Minibinder variants against a Xanthomonadaceae DUF3658 domain-containing protein

Target sequence: MAGPVEKSALAAMLDSVEVGQEARDAIERLDERDLQLIDGAILTALDREWKQAGLITAGVMIAAPDEYEELPEAFYALRIRALAEAARIETRGDPAVLKTLQIRLAAHGER

Starting binder: SKREALDIADRFIRRAISKHQAAPGDKKLVKKLSTAADNIEAALDAVITTDPELIRQKAEVRELLDYLMRELRKYQ

Predicted complex (target, then binder):
Amino acid sequence: MAGPVEKSALAAMLDSVEVGQEARDAIERLDERDLQLIDGAILTALDREWKQAGLITAGVMIAAPDEYEELPEAFYALRIRALAEAARIETRGDPAVLKTLQIRLAAHGER
Amino acid sequence: SKREALDIADRFIRRAISKHQAAPGDKKLVKKLSTAADNIEAALDAVITTDPELIRQKAEVRELLDYLMRELRKYQ
């Protein structure tokens, strides 16, 4: 699901968020494998307990390898939205406000 | 839980300190860690408790965060 369609949707969402050129360039260099690794890191940090999205984002950014160093916070916020739209996580709060947003793993089969 | 949030914040701050100490002049890393620290600060501020044990833990984690932020400011 993180293929060309997913990356195309990410590019469209970036047009509505003001990021610097360096950050935009870094995002455009990512491929499907990069998105799967980053999404996987987010999911690995979660369980069924509600956690603060900002805290999880900080942890993922801190642990990220050097090639992801220039990815902005907004990129991670967009990945969280993508995971929620794909029903991989649940959210409560405003997805646009990472500092107050809470997230947890979705309960498969409970829908 | 509130204790879990404080434990997680402590762990992330200590990792960030370690990464910074390994490469203190790396300006891109300083920018990344500063953004992460801002998010951790907001998360700490969101932990509201009257439990004396958690109040003490929060204060300890805040001291670590303050140290990290002071170190990062030297290179910004």

All structures and binding outcomes here come from computation, not experiment.

(1) Problem: Would replacing R with L at binder position 15 likely loosen the hold on the target? Solution: No, the predicted hold is far tighter, and this variant becomes the parent sequence. R15 rests against target I62, while L15 reaches both I62 and A63, although binder F12 loses contact with target L55. A nonpolar side chain probably suits this hydrophobic patch better than a charged one.

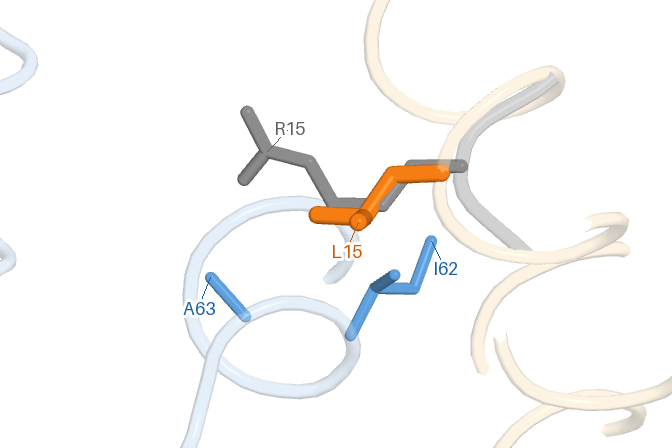
R to L at position 15 beside target I62 and A63, with the old side chain gray, the new one orange and target residues blue. In every panel, a dashed line is a polar contact in that particular model; the description keeps to bonds found in a majority of the models.

(2) Problem: Where does L to R at position 33, with N to T at position 39, land relative to the parent sequence? Solution: Far below it in predicted binding, so both are dropped. In the parent, L33 touches target I62, and N39 hydrogen-bonds to target E73 and K99. The variant cannot be placed reliably. A charge beside I62 may be costly, but neither replacement is tested alone.

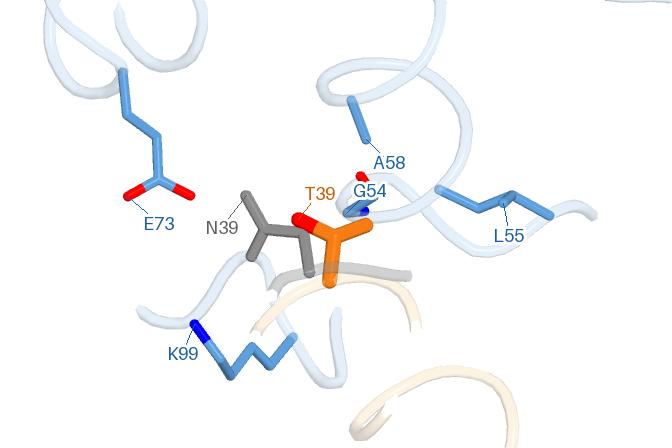
N to T at position 39, overlaid on the parent's pose, with target G54, L55, A58, E73 and K99.

(3) Problem: After I to T at position 40, does the binder attach better? Solution: No, it is predicted to attach far less well, and I40 stays. Isoleucine sits against target A58, whereas threonine only grazes L55 and A58. Binder F12 regains target L55, but that apparently cannot offset a smaller, more polar side chain on this hydrophobic surface.

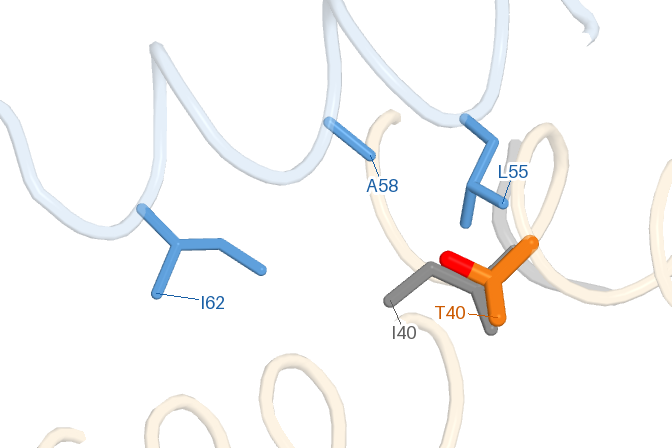
I to T at position 40, with target L55, A58 and I62.

(4) Problem: Does D to Q at position 38 reduce binding? Solution: No, predicted binding holds, and a tie leaves the parent sequence in place. D38 only brushes target K99, and Q38 finds no lasting partner, suggesting a peripheral position. Binder N39 loses its hydrogen bond to K99 at no evident cost.

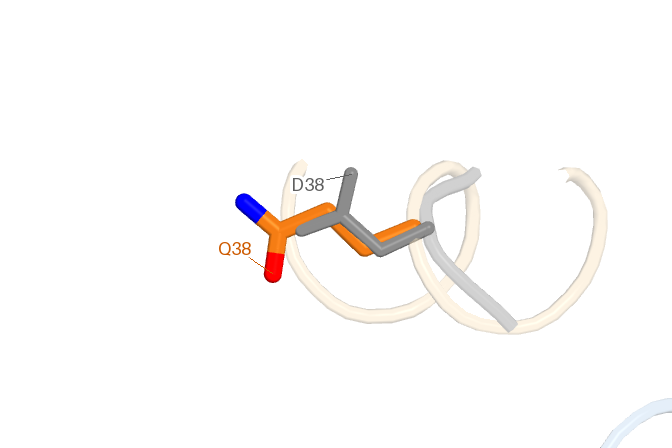
D to Q at position 38, with no target residue near enough to draw.

(5) Problem: Is L to F at position 33, with A to Y at position 42, predicted to strengthen or weaken binding? Solution: Neither, so the parent stays. F33 keeps leucine's contact with target I62, and Y42 reaches target T100 as well as K99. Binder K32 loses its hydrogen bond to the target's A64 backbone. The rings seem to fit without adding much.

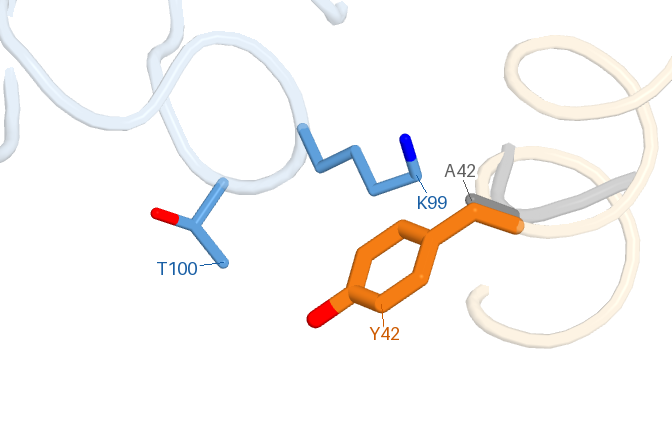
A to Y at position 42, with target K99 and T100.

(6) Problem: Would M to K at position 69 likely compromise the hold? Solution: No, the predicted hold is about the same, and M69 stays. This position lies on the binder's third helix, where neither side chain consistently meets the target.

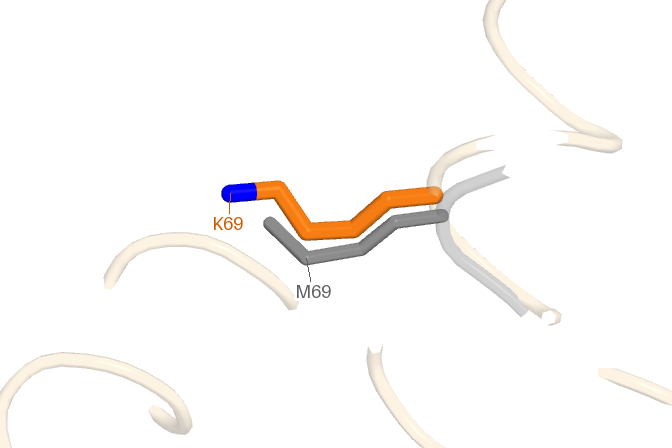
M to K at position 69, with no target residue near enough to draw.

(7) Problem: Where does A to M at position 9 land? Solution: On par in predicted binding, so the parent stands. Methionine settles against target L55, which alanine only skims. Binder F12 also regains L55, and binder K19 adds a hydrogen bond to the target's A63 backbone. The contacts do not explain why no gain follows.

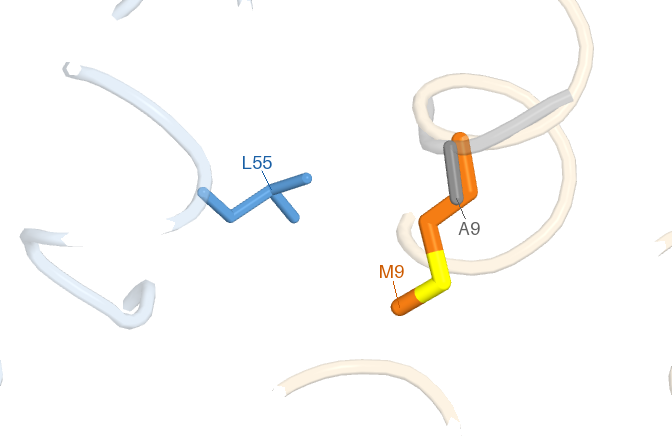
A to M at position 9, with target L55.

(8) Problem: After I to A at position 8 and N to L at position 39, does the binder attach better? Solution: Yes, it is predicted to attach better, and both replacements enter the parent sequence. Position 39 trades hydrogen bonds to target E73 and K99 for packing across G54, T57, A58, E73 and K99. A8 gives up isoleucine's contact with target K51 and most of that with L55, while binder F12 returns to L55. Leucine's broad fit is a plausible cause, but the two effects cannot be separated.

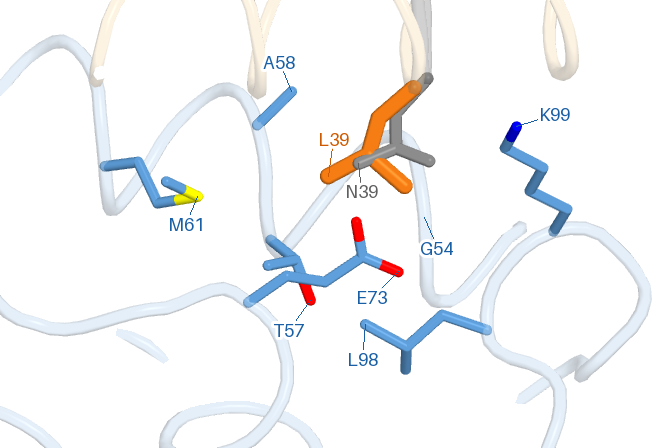
N to L at position 39, with target G54, T57, A58, E73 and K99 among the surrounding residues.

(9) Problem: Does A to T at position 5 reduce binding? Solution: No, computed binding holds, and A5 stays. Alanine lightly touches target Q52 and L55, and threonine sits more firmly on L55. Meanwhile, the backbone of binder S1 loses a hydrogen bond to target E49, possibly cancelling any benefit.

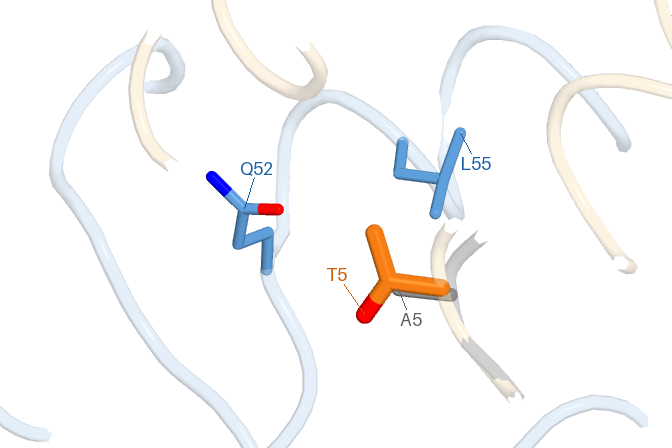
A to T at position 5, with target Q52 and L55.

(10) Problem: Does L to W at position 15, with L to K at position 29, strengthen or weaken binding? Solution: Predicted binding barely moves, and neither is kept. Like leucine, W15 covers target I62 and A63, consistent with a hydrophobic preference there. K29 still touches target E69 and adds salt bridges to D66 and E69, while binder L33 loses target I62. Salt bridges exposed to water often contribute little, which may apply here.

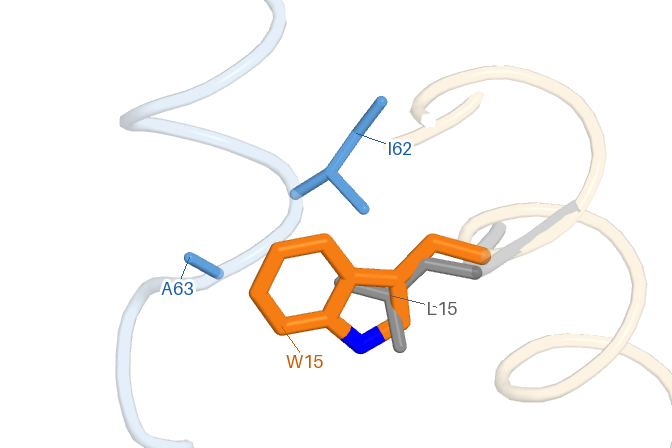
L to W at position 15, with target I62 and A63.

(11) Problem: Would F to Y at position 12, with A to S at position 42, likely loosen the hold? Solution: No, the modelled hold is much the same, and the parent stays. Position 12 still lies against target L55 and G59, and position 42 against target K99. Each gains a hydroxyl group that appears to be tolerated without finding a new partner.

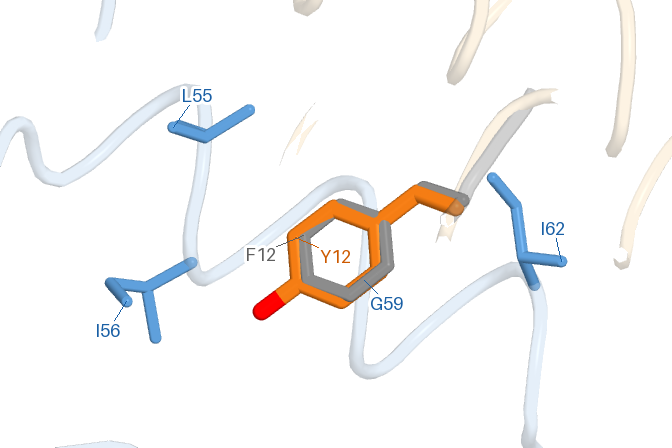
F to Y at position 12, with target L55, I56, G59 and I62.

(12) Problem: Where does K to G at position 28 land? Solution: Level with the parent in predicted binding, so K28 stays. Lysine leans on target E70 and forms a salt bridge with it, whereas glycine merely grazes target E69. That charge pair therefore looks dispensable.

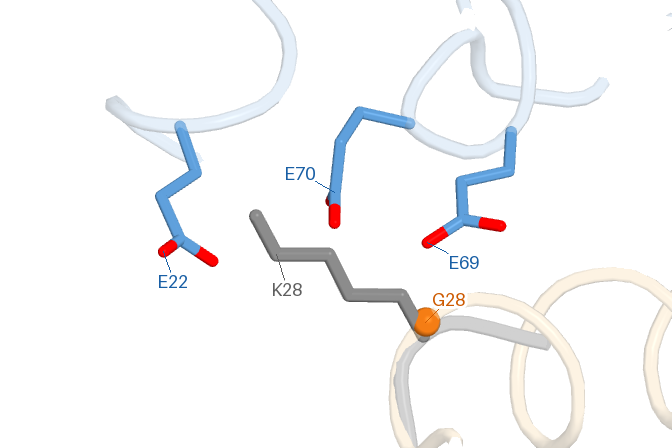
K to G at position 28, with target E22, E69 and E70.

(13) Problem: After A to Y at position 9 and L to V at position 39, does the binder attach better? Solution: No, predicted attachment is far worse, and both are dropped. In the parent, A9 skims target L55, and L39 spans target G54, T57, A58, E73 and K99. The variant has no trustworthy modelled position. Tyrosine might crowd L55 and valine might reach too little, but both ideas are conjecture.

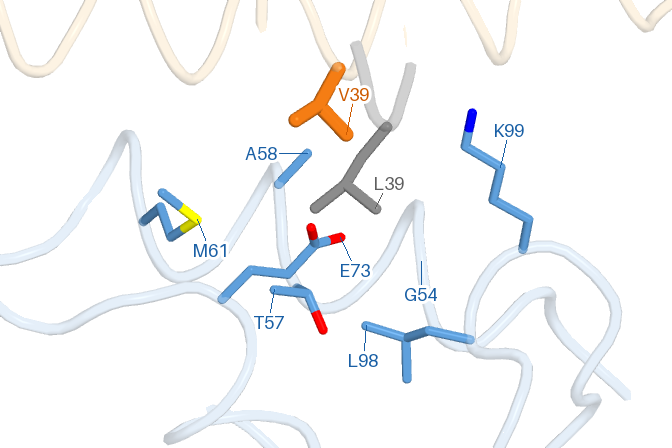
L to V at position 39, with target G54, T57, A58, M61, E73, L98 and K99.

(14) Problem: Does K to Q at position 32 reduce binding? Solution: No, binding is expected to hold, and K32 stays. Both side chains lie against target M61 and E69. Lysine hydrogen-bonds to the target backbone at M61 and A64, and glutamine does so at Y68. A long hydrogen-bond donor seems sufficient, charged or not.

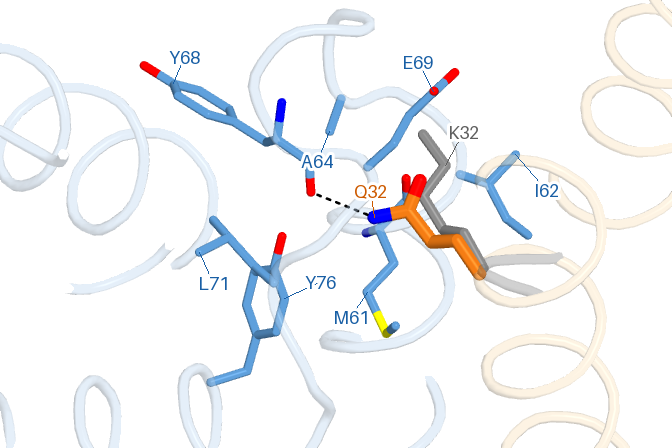
K to Q at position 32, with target residues including M61, A64, Y68 and E69.

(15) Problem: Is L to H at position 29, with A to H at position 43, predicted to strengthen or weaken binding? Solution: It is predicted to weaken it, so the parent stands. H29 keeps the contact with target E69. H43 touches target Q52 and L55 but lacks the hydrogen bond from A43's backbone to Q52, and binder L39 loses target K99. Bulk at 43 may shift the helix, though H29 could also contribute.

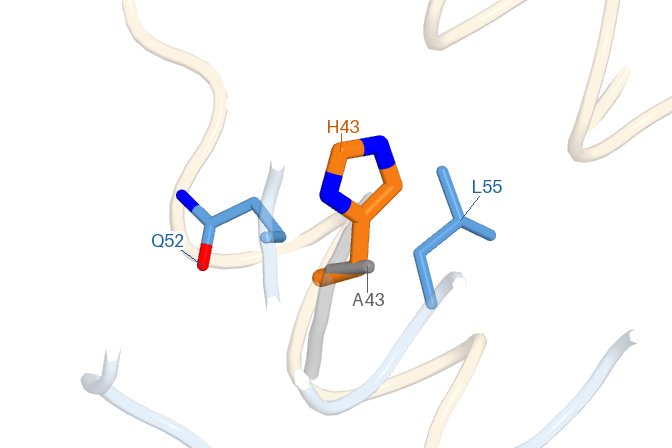
A to H at position 43, with target Q52 and L55.

(16) Problem: Would E to D at position 4, with L to V at position 39, likely compromise the hold? Solution: Yes, the predicted hold weakens, and neither is kept. The shorter D4 loses the salt bridge to target K51 while remaining near the target's negatively charged E49. V39 retains target G54, A58 and E73 but loses T57 and K99, and binder A42 also loses K99. Either shortening could be responsible.

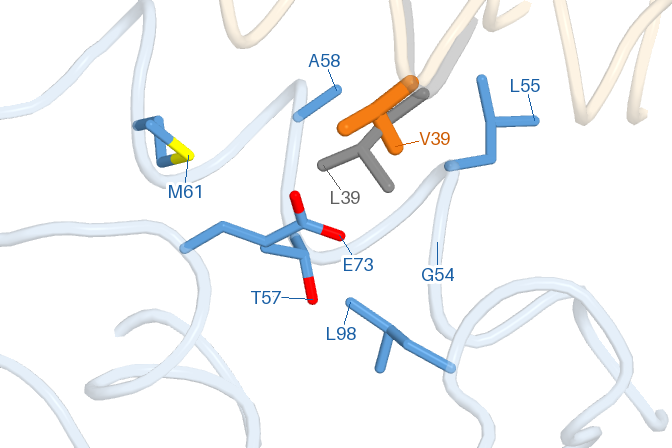
L to V at position 39, with target residues including G54, T57, A58 and E73.

(17) Problem: Where does V to T at position 47 land? Solution: On par in predicted binding, so V47 stays. Both similarly shaped side chains only brush target Q52 from a binder loop, which probably makes the added polarity unimportant.

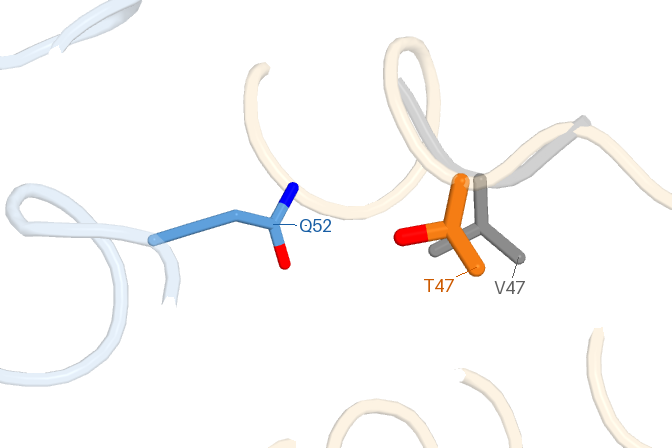
V to T at position 47, with target Q52.

The best design overall is variant 8, carrying I to A at position 8, R to L at position 15 and N to L at position 39. Its interface is modelled with confidence, and its predicted binding is far better than the starting binder's.

Final binder: SKREALDAADRFIRLAISKHQAAPGDKKLVKKLSTAADLIEAALDAVITTDPELIRQKAEVRELLDYLMRELRKYQ

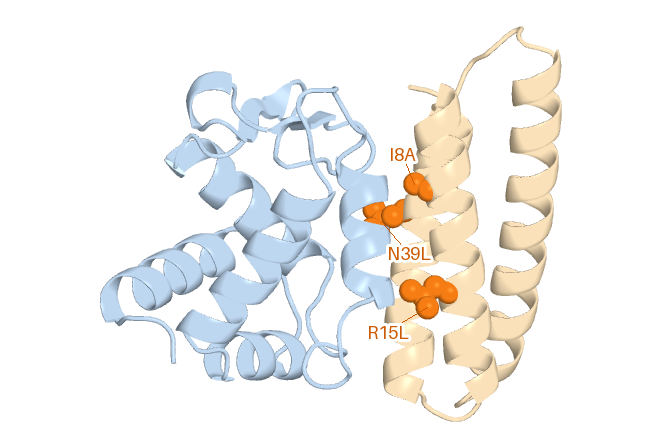
The final complex, with the target pale blue, the binder pale orange and side chains that differ from the start as orange spheres.

The predictions favor nonpolar coverage of the target helix running through G54, L55, A58, I62 and A63. The clearest evidence is for a hydrophobic residue at binder position 15 and for isoleucine over threonine at 40. Leucine at 39 and a small residue at 43 also look favored, though both were tested only in paired replacements. Binder F12, A16, L33 and A36 complete this surface, and either lysine or glutamine at 32 can bond to the target backbone.

Changing salt bridges to the target's acidic loop makes little predicted difference, as do the replacements tried at binder positions 38, 47 and 69. The predictions argue against arginine at 15 and threonine at 40 and, more tentatively, against arginine at 33, short branched side chains at 39 and bulk at 43.